# Designing a minibinder for a STAS domain-containing protein

The target is a STAS domain-containing protein from Micromonospora.

Target sequence: MATPVLPARYTLPLVEVRVTELDLAGLPEVGAVFDRLLALRPAQVVLDLSDCQHLDAAAIGLLLDVHRRLTRADAALTVRDPSPRVRRILHITRLDQVLPIVSEEGPAA

Starting binder sequence: SSMPLSTQIEEAVYLFRFFESDGAQNVPELRKSFKRIKKIAKKLAEVVKKGEEPTEENRREHEELIEFLDILLELA

This is the structural model for those sequences.
Amino acid sequence: MATPVLPARYTLPLVEVRVTELDLAGLPEVGAVFDRLLALRPAQVVLDLSDCQHLDAAAIGLLLDVHRRLTRADAALTVRDPSPRVRRILHITRLDQVLPIVSEEGPAA
Amino acid sequence: SSMPLSTQIEEAVYLFRFFESDGAQNVPELRKSFKRIKKIAKKLAEVVKKGEEPTEENRREHEELIEFLDILLELA
């Protein structure tokens, strides 16, 4: 009796993406990048916002969508190096309660 | 490919309801605008709930909702 053949599982531990403009105008391009990254089934996606000065409501919507999709896949979205303005926006929308926020590189290698 | 309009609408409606539950409708200067935008949000929520394809009118309504949400973000 043969067992079913199971596909090999490949999970990237961490995928990073750096975004300089996350707003309604850039949503199609950034959304497509996230779609491609999520297809790789990573355990963690790190969104580097160190060069991003503002988030609008459309950006918050995208982050919520990505967060939900990663959570359903038992993965996490982490935000790195948000500016003071962006950090305030994450706070008032309470995304900071569900998205880990880190600065610089995380723990030492 | 990218985030479809129906998903954009769903997230915008969620954020509006978040601000509503957080008390933004109690700001006197925003009361009239909140009432108008609430009607738009309810309409859009029904479109998504029924699984209908958003119309061009729904696209314009979504843009108006986003503009209002951006105002709330600036005031917070």

Nothing here comes from measurement: every structure and outcome is a prediction.

## Round 1

Could replacing binder Glu63 with Leu cost the binder some of its predicted grip?

Prediction: No, the grip tightens. Glu63, in helix 3, has no lasting target contact, while leucine brushes target Leu24, probably a better match for a nonpolar side chain. Binder Ser2 also gains a backbone hydrogen bond to target Asp35. This variant becomes the incumbent, the best design so far and the base for further replacements.

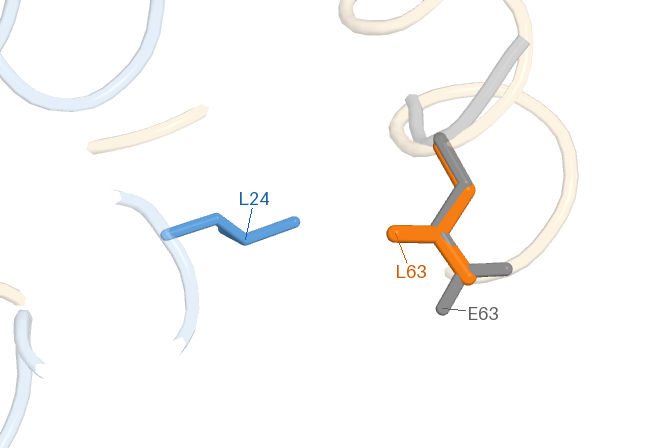
Binder Glu63 to Leu beside target Leu24, with the old side chain gray, the new one orange and the target blue. These views use one predicted model apiece and draw its polar contacts as dashes; the text counts only contacts that most of the models share.

## Round 2

After binder Glu11 to Gln, is the binder expected to attach better?

Prediction: No, it attaches far less well, and the incumbent stays. Glu11, in helix 1, rests against target Gly61 and the like-charged Asp65 and forms a salt bridge with target Arg68. Glutamine keeps only the Gly61 contact. Removing the repulsion apparently cannot make up for the lost bridge and packing.

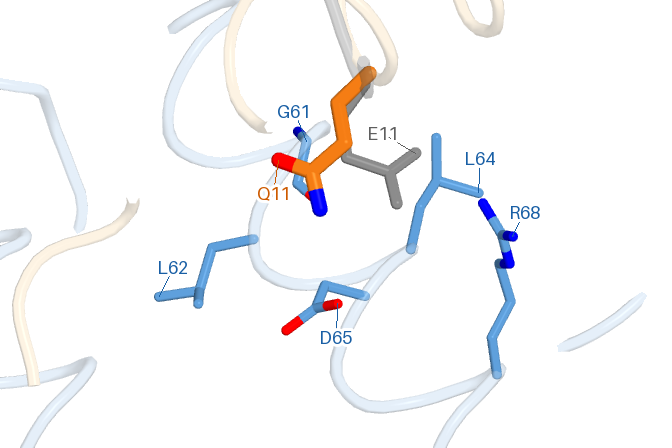
Binder Glu11 to Gln, with target Gly61, Asp65 and Arg68.

## Round 3

Does the binder's Asp70 to Ala variant bind more tightly than the incumbent in the model?

Prediction: No, far less tightly. Asp70, in helix 3, hydrogen-bonds to the backbone of target Ala57, despite lying near the negative target Asp56. Alanine's side chain cannot make that bond, and the variant has no reliable placement, suggesting that the bond is an anchor.

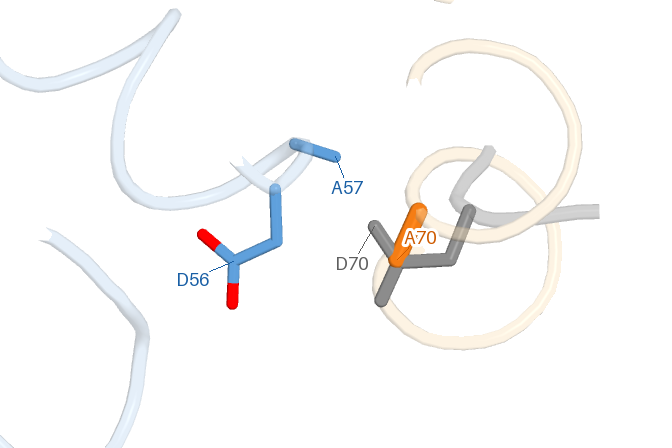
Binder Asp70 to Ala, overlaid on the earlier pose, with target Asp56 and Ala57.

## Round 4

After binder Asp22 to Leu, does predicted binding go down?

Prediction: Yes, it goes down. Asp22, in helix 1, forms a salt bridge with target Arg94, whereas leucine only grazes target Ile92 and Arg94. The charge pair seems worth more than this light contact, so aspartate stays.

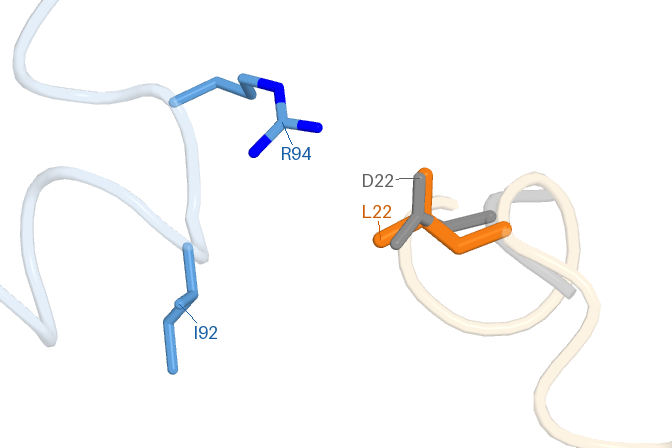
Binder Asp22 to Leu, with target Ile92 and Arg94.

## Round 5

Could binder Leu73 to Phe loosen the modelled grip?

Prediction: Yes, it loosens greatly. Leu73, in helix 3, lies against target Asp56 and Ala57. With phenylalanine, the binder's position becomes uncertain, perhaps because the rigid ring is too bulky for this spot.

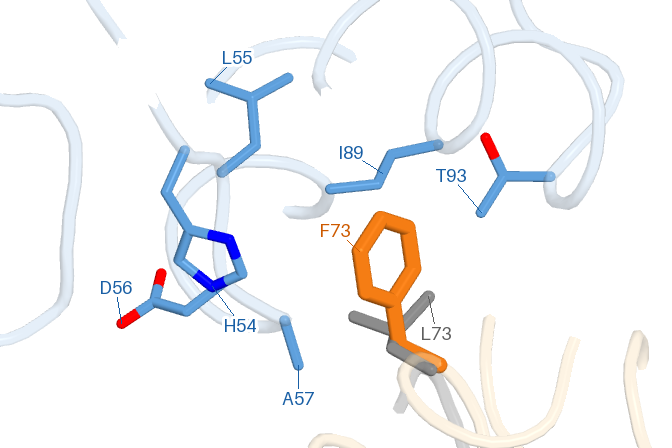
Binder Leu73 to Phe, overlaid on the earlier pose, with target residues including Asp56, Ala57 and Ile89.

## Round 6

With binder Glu11 to Phe, is attachment expected to improve?

Prediction: Yes, the binder attaches far better, and this variant becomes the incumbent. Phenylalanine gives up the salt bridge to target Arg68 but spreads across target Gly61, Leu64, Asp65 and Arg68, with no repulsion from Asp65. Binder Glu10 takes over the bridge, while binder Ile66 loses contact with target Ala58. Broad packing with the charge pair preserved next door plausibly explains the difference from glutamine.

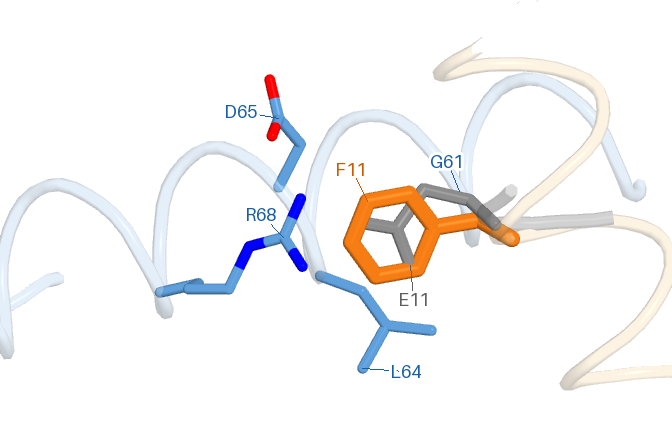
Binder Glu11 to Phe, with target Gly61, Leu64, Asp65 and Arg68.

## Round 7

Is the binder's Phe18 to Gln variant predicted to bind more tightly than the incumbent?

Prediction: No, less tightly. Phe18, in helix 1, presses against target Ile92, Thr93 and Arg94, which polar glutamine only skims. Contacts shift elsewhere too: binder Leu73 gains a backbone hydrogen bond to target Arg85, while binder Met3 and Gln8 leave target Leu27. Reduced nonpolar packing is a likely cause.

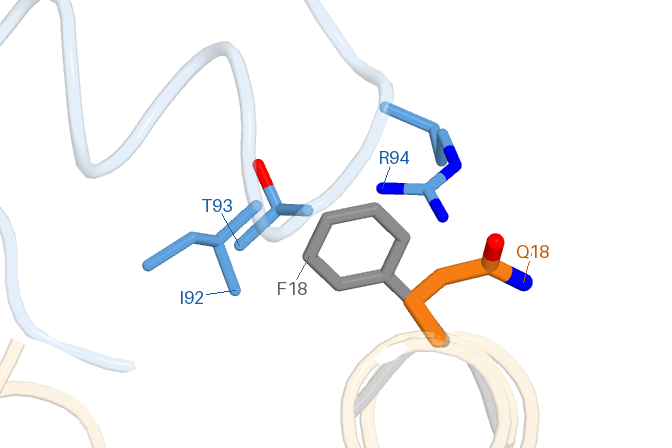
Binder Phe18 to Gln, with the old binder overlaid on the new pose, beside target Ile92, Thr93 and Arg94.

## Round 8

Does computed binding fall after binder Phe18 to Ile?

Prediction: No, it rises instead, giving a new incumbent. Isoleucine keeps the packing against target Arg94 but not against Ile92 or Thr93. Binder Leu73 gains a backbone hydrogen bond to target Arg85, and binder Met3 leaves target Leu27. Both shifts also accompany glutamine, so the contacts alone do not explain the gain. A compact nonpolar side chain may simply fit better.

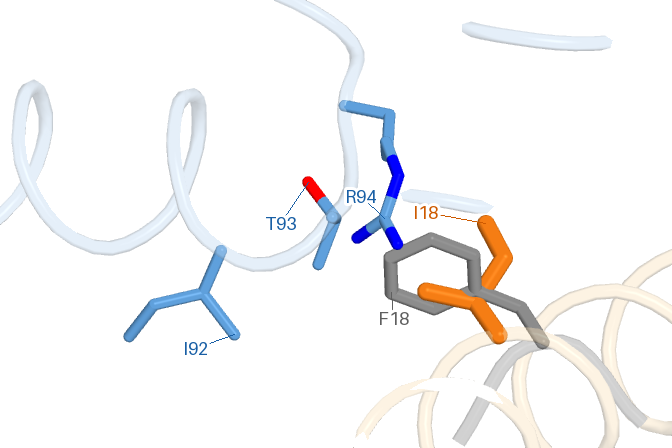
Binder Phe18 to Ile, with target Ile92, Thr93 and Arg94.

## Round 9

Could binder Phe19 to Leu cost some of the predicted grip?

Prediction: Yes, the grip loosens sharply. In the incumbent, Phe19 of helix 1 leans on target Ile92, but the leucine variant cannot be placed with confidence. The ring may support that contact or the binder's own fold.

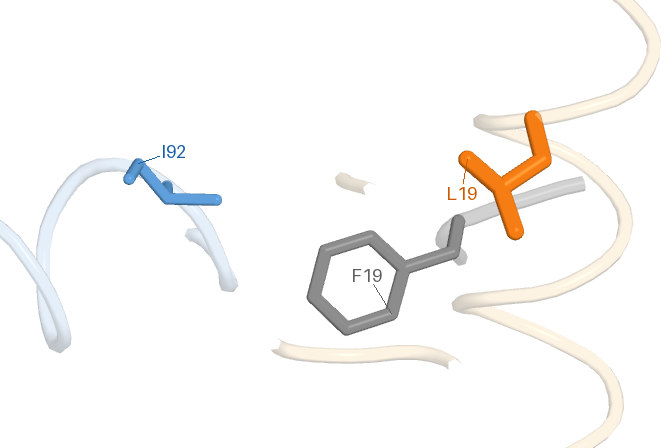
Binder Phe19 to Leu, with target Ile92.

## Round 10

After binder Ile18 to Asp, does the modelled binder attach better?

Prediction: No, it attaches far less well. Aspartate keeps the contact with target Arg94 and even adds a salt bridge to it, so the contacts do not account for the drop. Stripping water from the charge may cost more than the bridge returns, consistent with polar glutamine also faring poorly here.

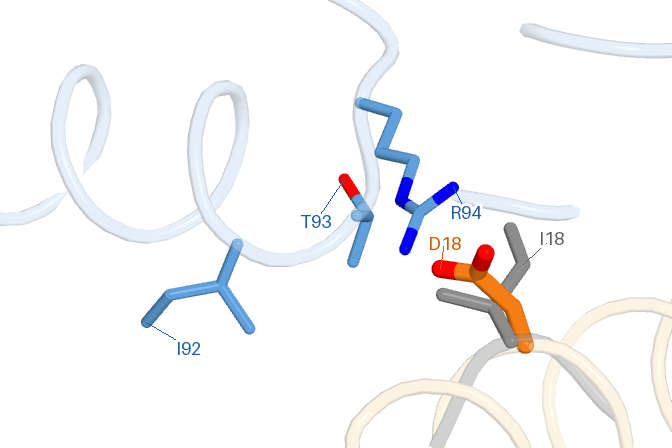
Binder Ile18 to Asp, with target Ile92, Thr93 and Arg94.

## Round 11

Is the binder's Leu15 to Ala variant expected to bind more tightly than the incumbent?

Prediction: No, much less tightly. Leu15, in helix 1, nestles against target Ala57, Ile60 and Thr93. Alanine holds none of these contacts, and binder Gln8 loses target Leu27. A methyl group seems too short to reach this largely nonpolar patch.

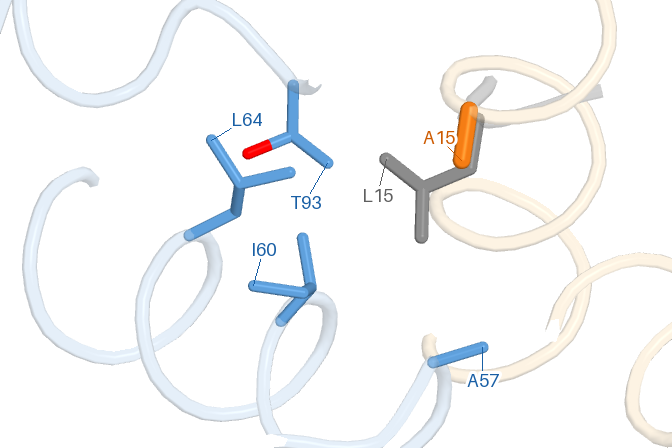
Binder Leu15 to Ala, with target Ala57, Ile60, Leu64 and Thr93.

## Round 12

Does predicted binding go down with binder Ser1 to Arg?

Prediction: No, it stays about level, and the incumbent keeps serine. Either residue, at the tip of the binder's opening loop, only brushes target Asp35. Arginine forms no salt bridge, perhaps because the chain end is mobile.

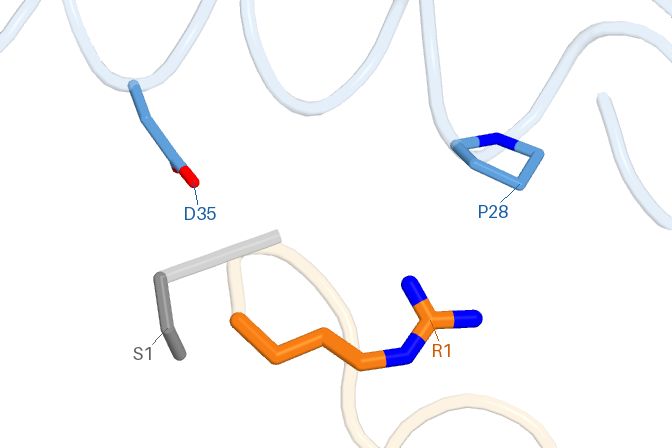
Binder Ser1 to Arg, with target Pro28 and Asp35.

## Round 13

Could binder Tyr14 to Leu weaken the computed grip?

Prediction: Yes, the grip loosens. Tyr14, in helix 1, lies against target Leu64, which leucine scarcely reaches. The ring's length and breadth appear to matter more than being nonpolar, and a regained contact between binder Met3 and target Leu27 does not compensate.

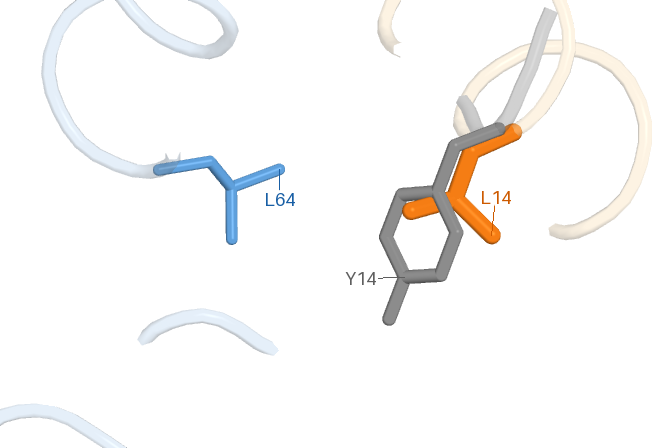
Binder Tyr14 to Leu, with target Leu64.

## Round 14

After binder Asp70 to Leu, is the binder predicted to attach better?

Prediction: No, it attaches far less well. As with alanine, no dependable binding arrangement emerges. Both replacements remove the charge near target Asp56, but neither side chain can hydrogen-bond to the backbone of target Ala57. Extra nonpolar bulk seems no substitute for that bond.

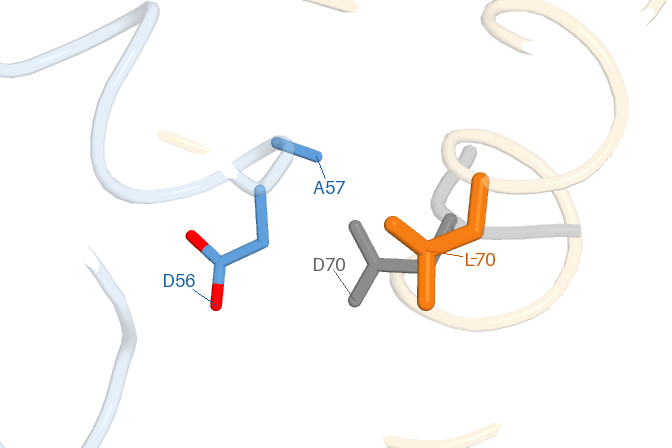
Binder Asp70 to Leu, overlaid on the earlier pose, with target Asp56 and Ala57.

## Round 15

Does the binder's Ile66 to Leu variant bind more tightly than the incumbent in the model?

Prediction: Yes, more tightly, and it becomes the incumbent. Ile66, in helix 3, meets only target Ala57, while leucine also reaches target Leu24 and Ala58. The side chains are the same size, so branching farther from the backbone probably suits this nonpolar surface better.

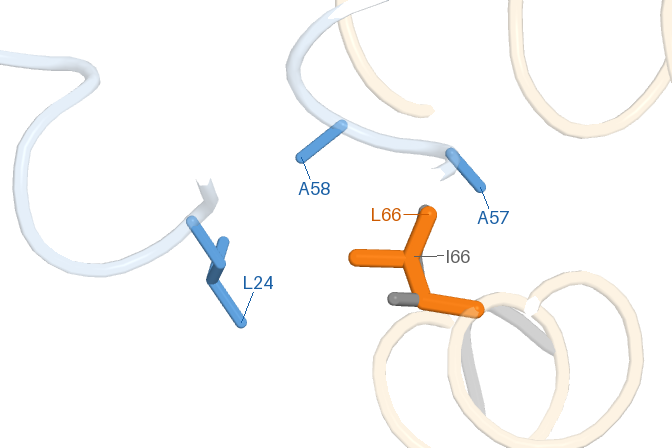
Binder Ile66 to Leu, with target Leu24, Ala57 and Ala58.

## Round 16

After binder Phe11 to Asp, does expected binding decline?

Prediction: Yes, it declines. Aspartate keeps the contact with target Gly61 and forms a salt bridge with target Arg68, but loses the ring's packing against target Leu64 and Asp65. Binder Glu10 loses its own bridge, and binder Thr7 leaves target Asp65. The net effect seems to be less packing and a merely relocated charge pair.

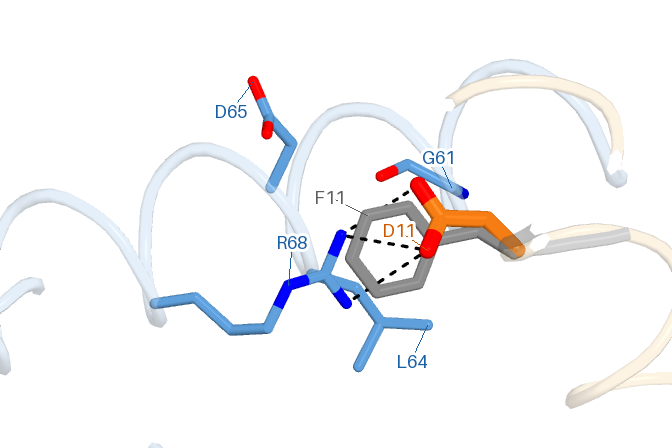
Binder Phe11 to Asp, with target Gly61, Leu64, Asp65 and Arg68.

## What this target wants from a binder

The best design carries Glu11 to Phe, Phe18 to Ile, Glu63 to Leu and Ile66 to Leu. It is predicted to bind far better than the start, with a confidently modelled interface.

Final binder sequence: SSMPLSTQIEFAVYLFRIFESDGAQNVPELRKSFKRIKKIAKKLAEVVKKGEEPTEENRREHLELLEFLDILLELA

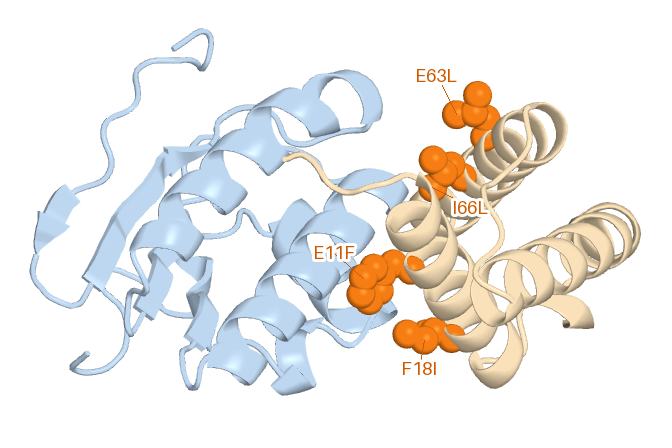
The whole final complex, with the target pale blue, the binder pale orange and side chains that differ from the start as orange spheres.

On binder helix 1, the predictions favor aromatic rings at positions 11 and 14 around target Leu64, leucine at 15 against target Ala57, Ile60 and Thr93, isoleucine at 18 and phenylalanine at 19. Acidic side chains at binder positions 10 and 22 pair with target Arg68 and Arg94, respectively.

On helix 3, they favor leucines at 63, 66 and 73, around target Leu24 and Ala57, and aspartate at 70 to hydrogen-bond to the target's backbone.

They argue against polar side chains at binder positions 11 and 18, even ones that form salt bridges, and against smaller side chains at 14, 15 or 19, phenylalanine at 73, and nonpolar replacements for the aspartates at 22 and 70.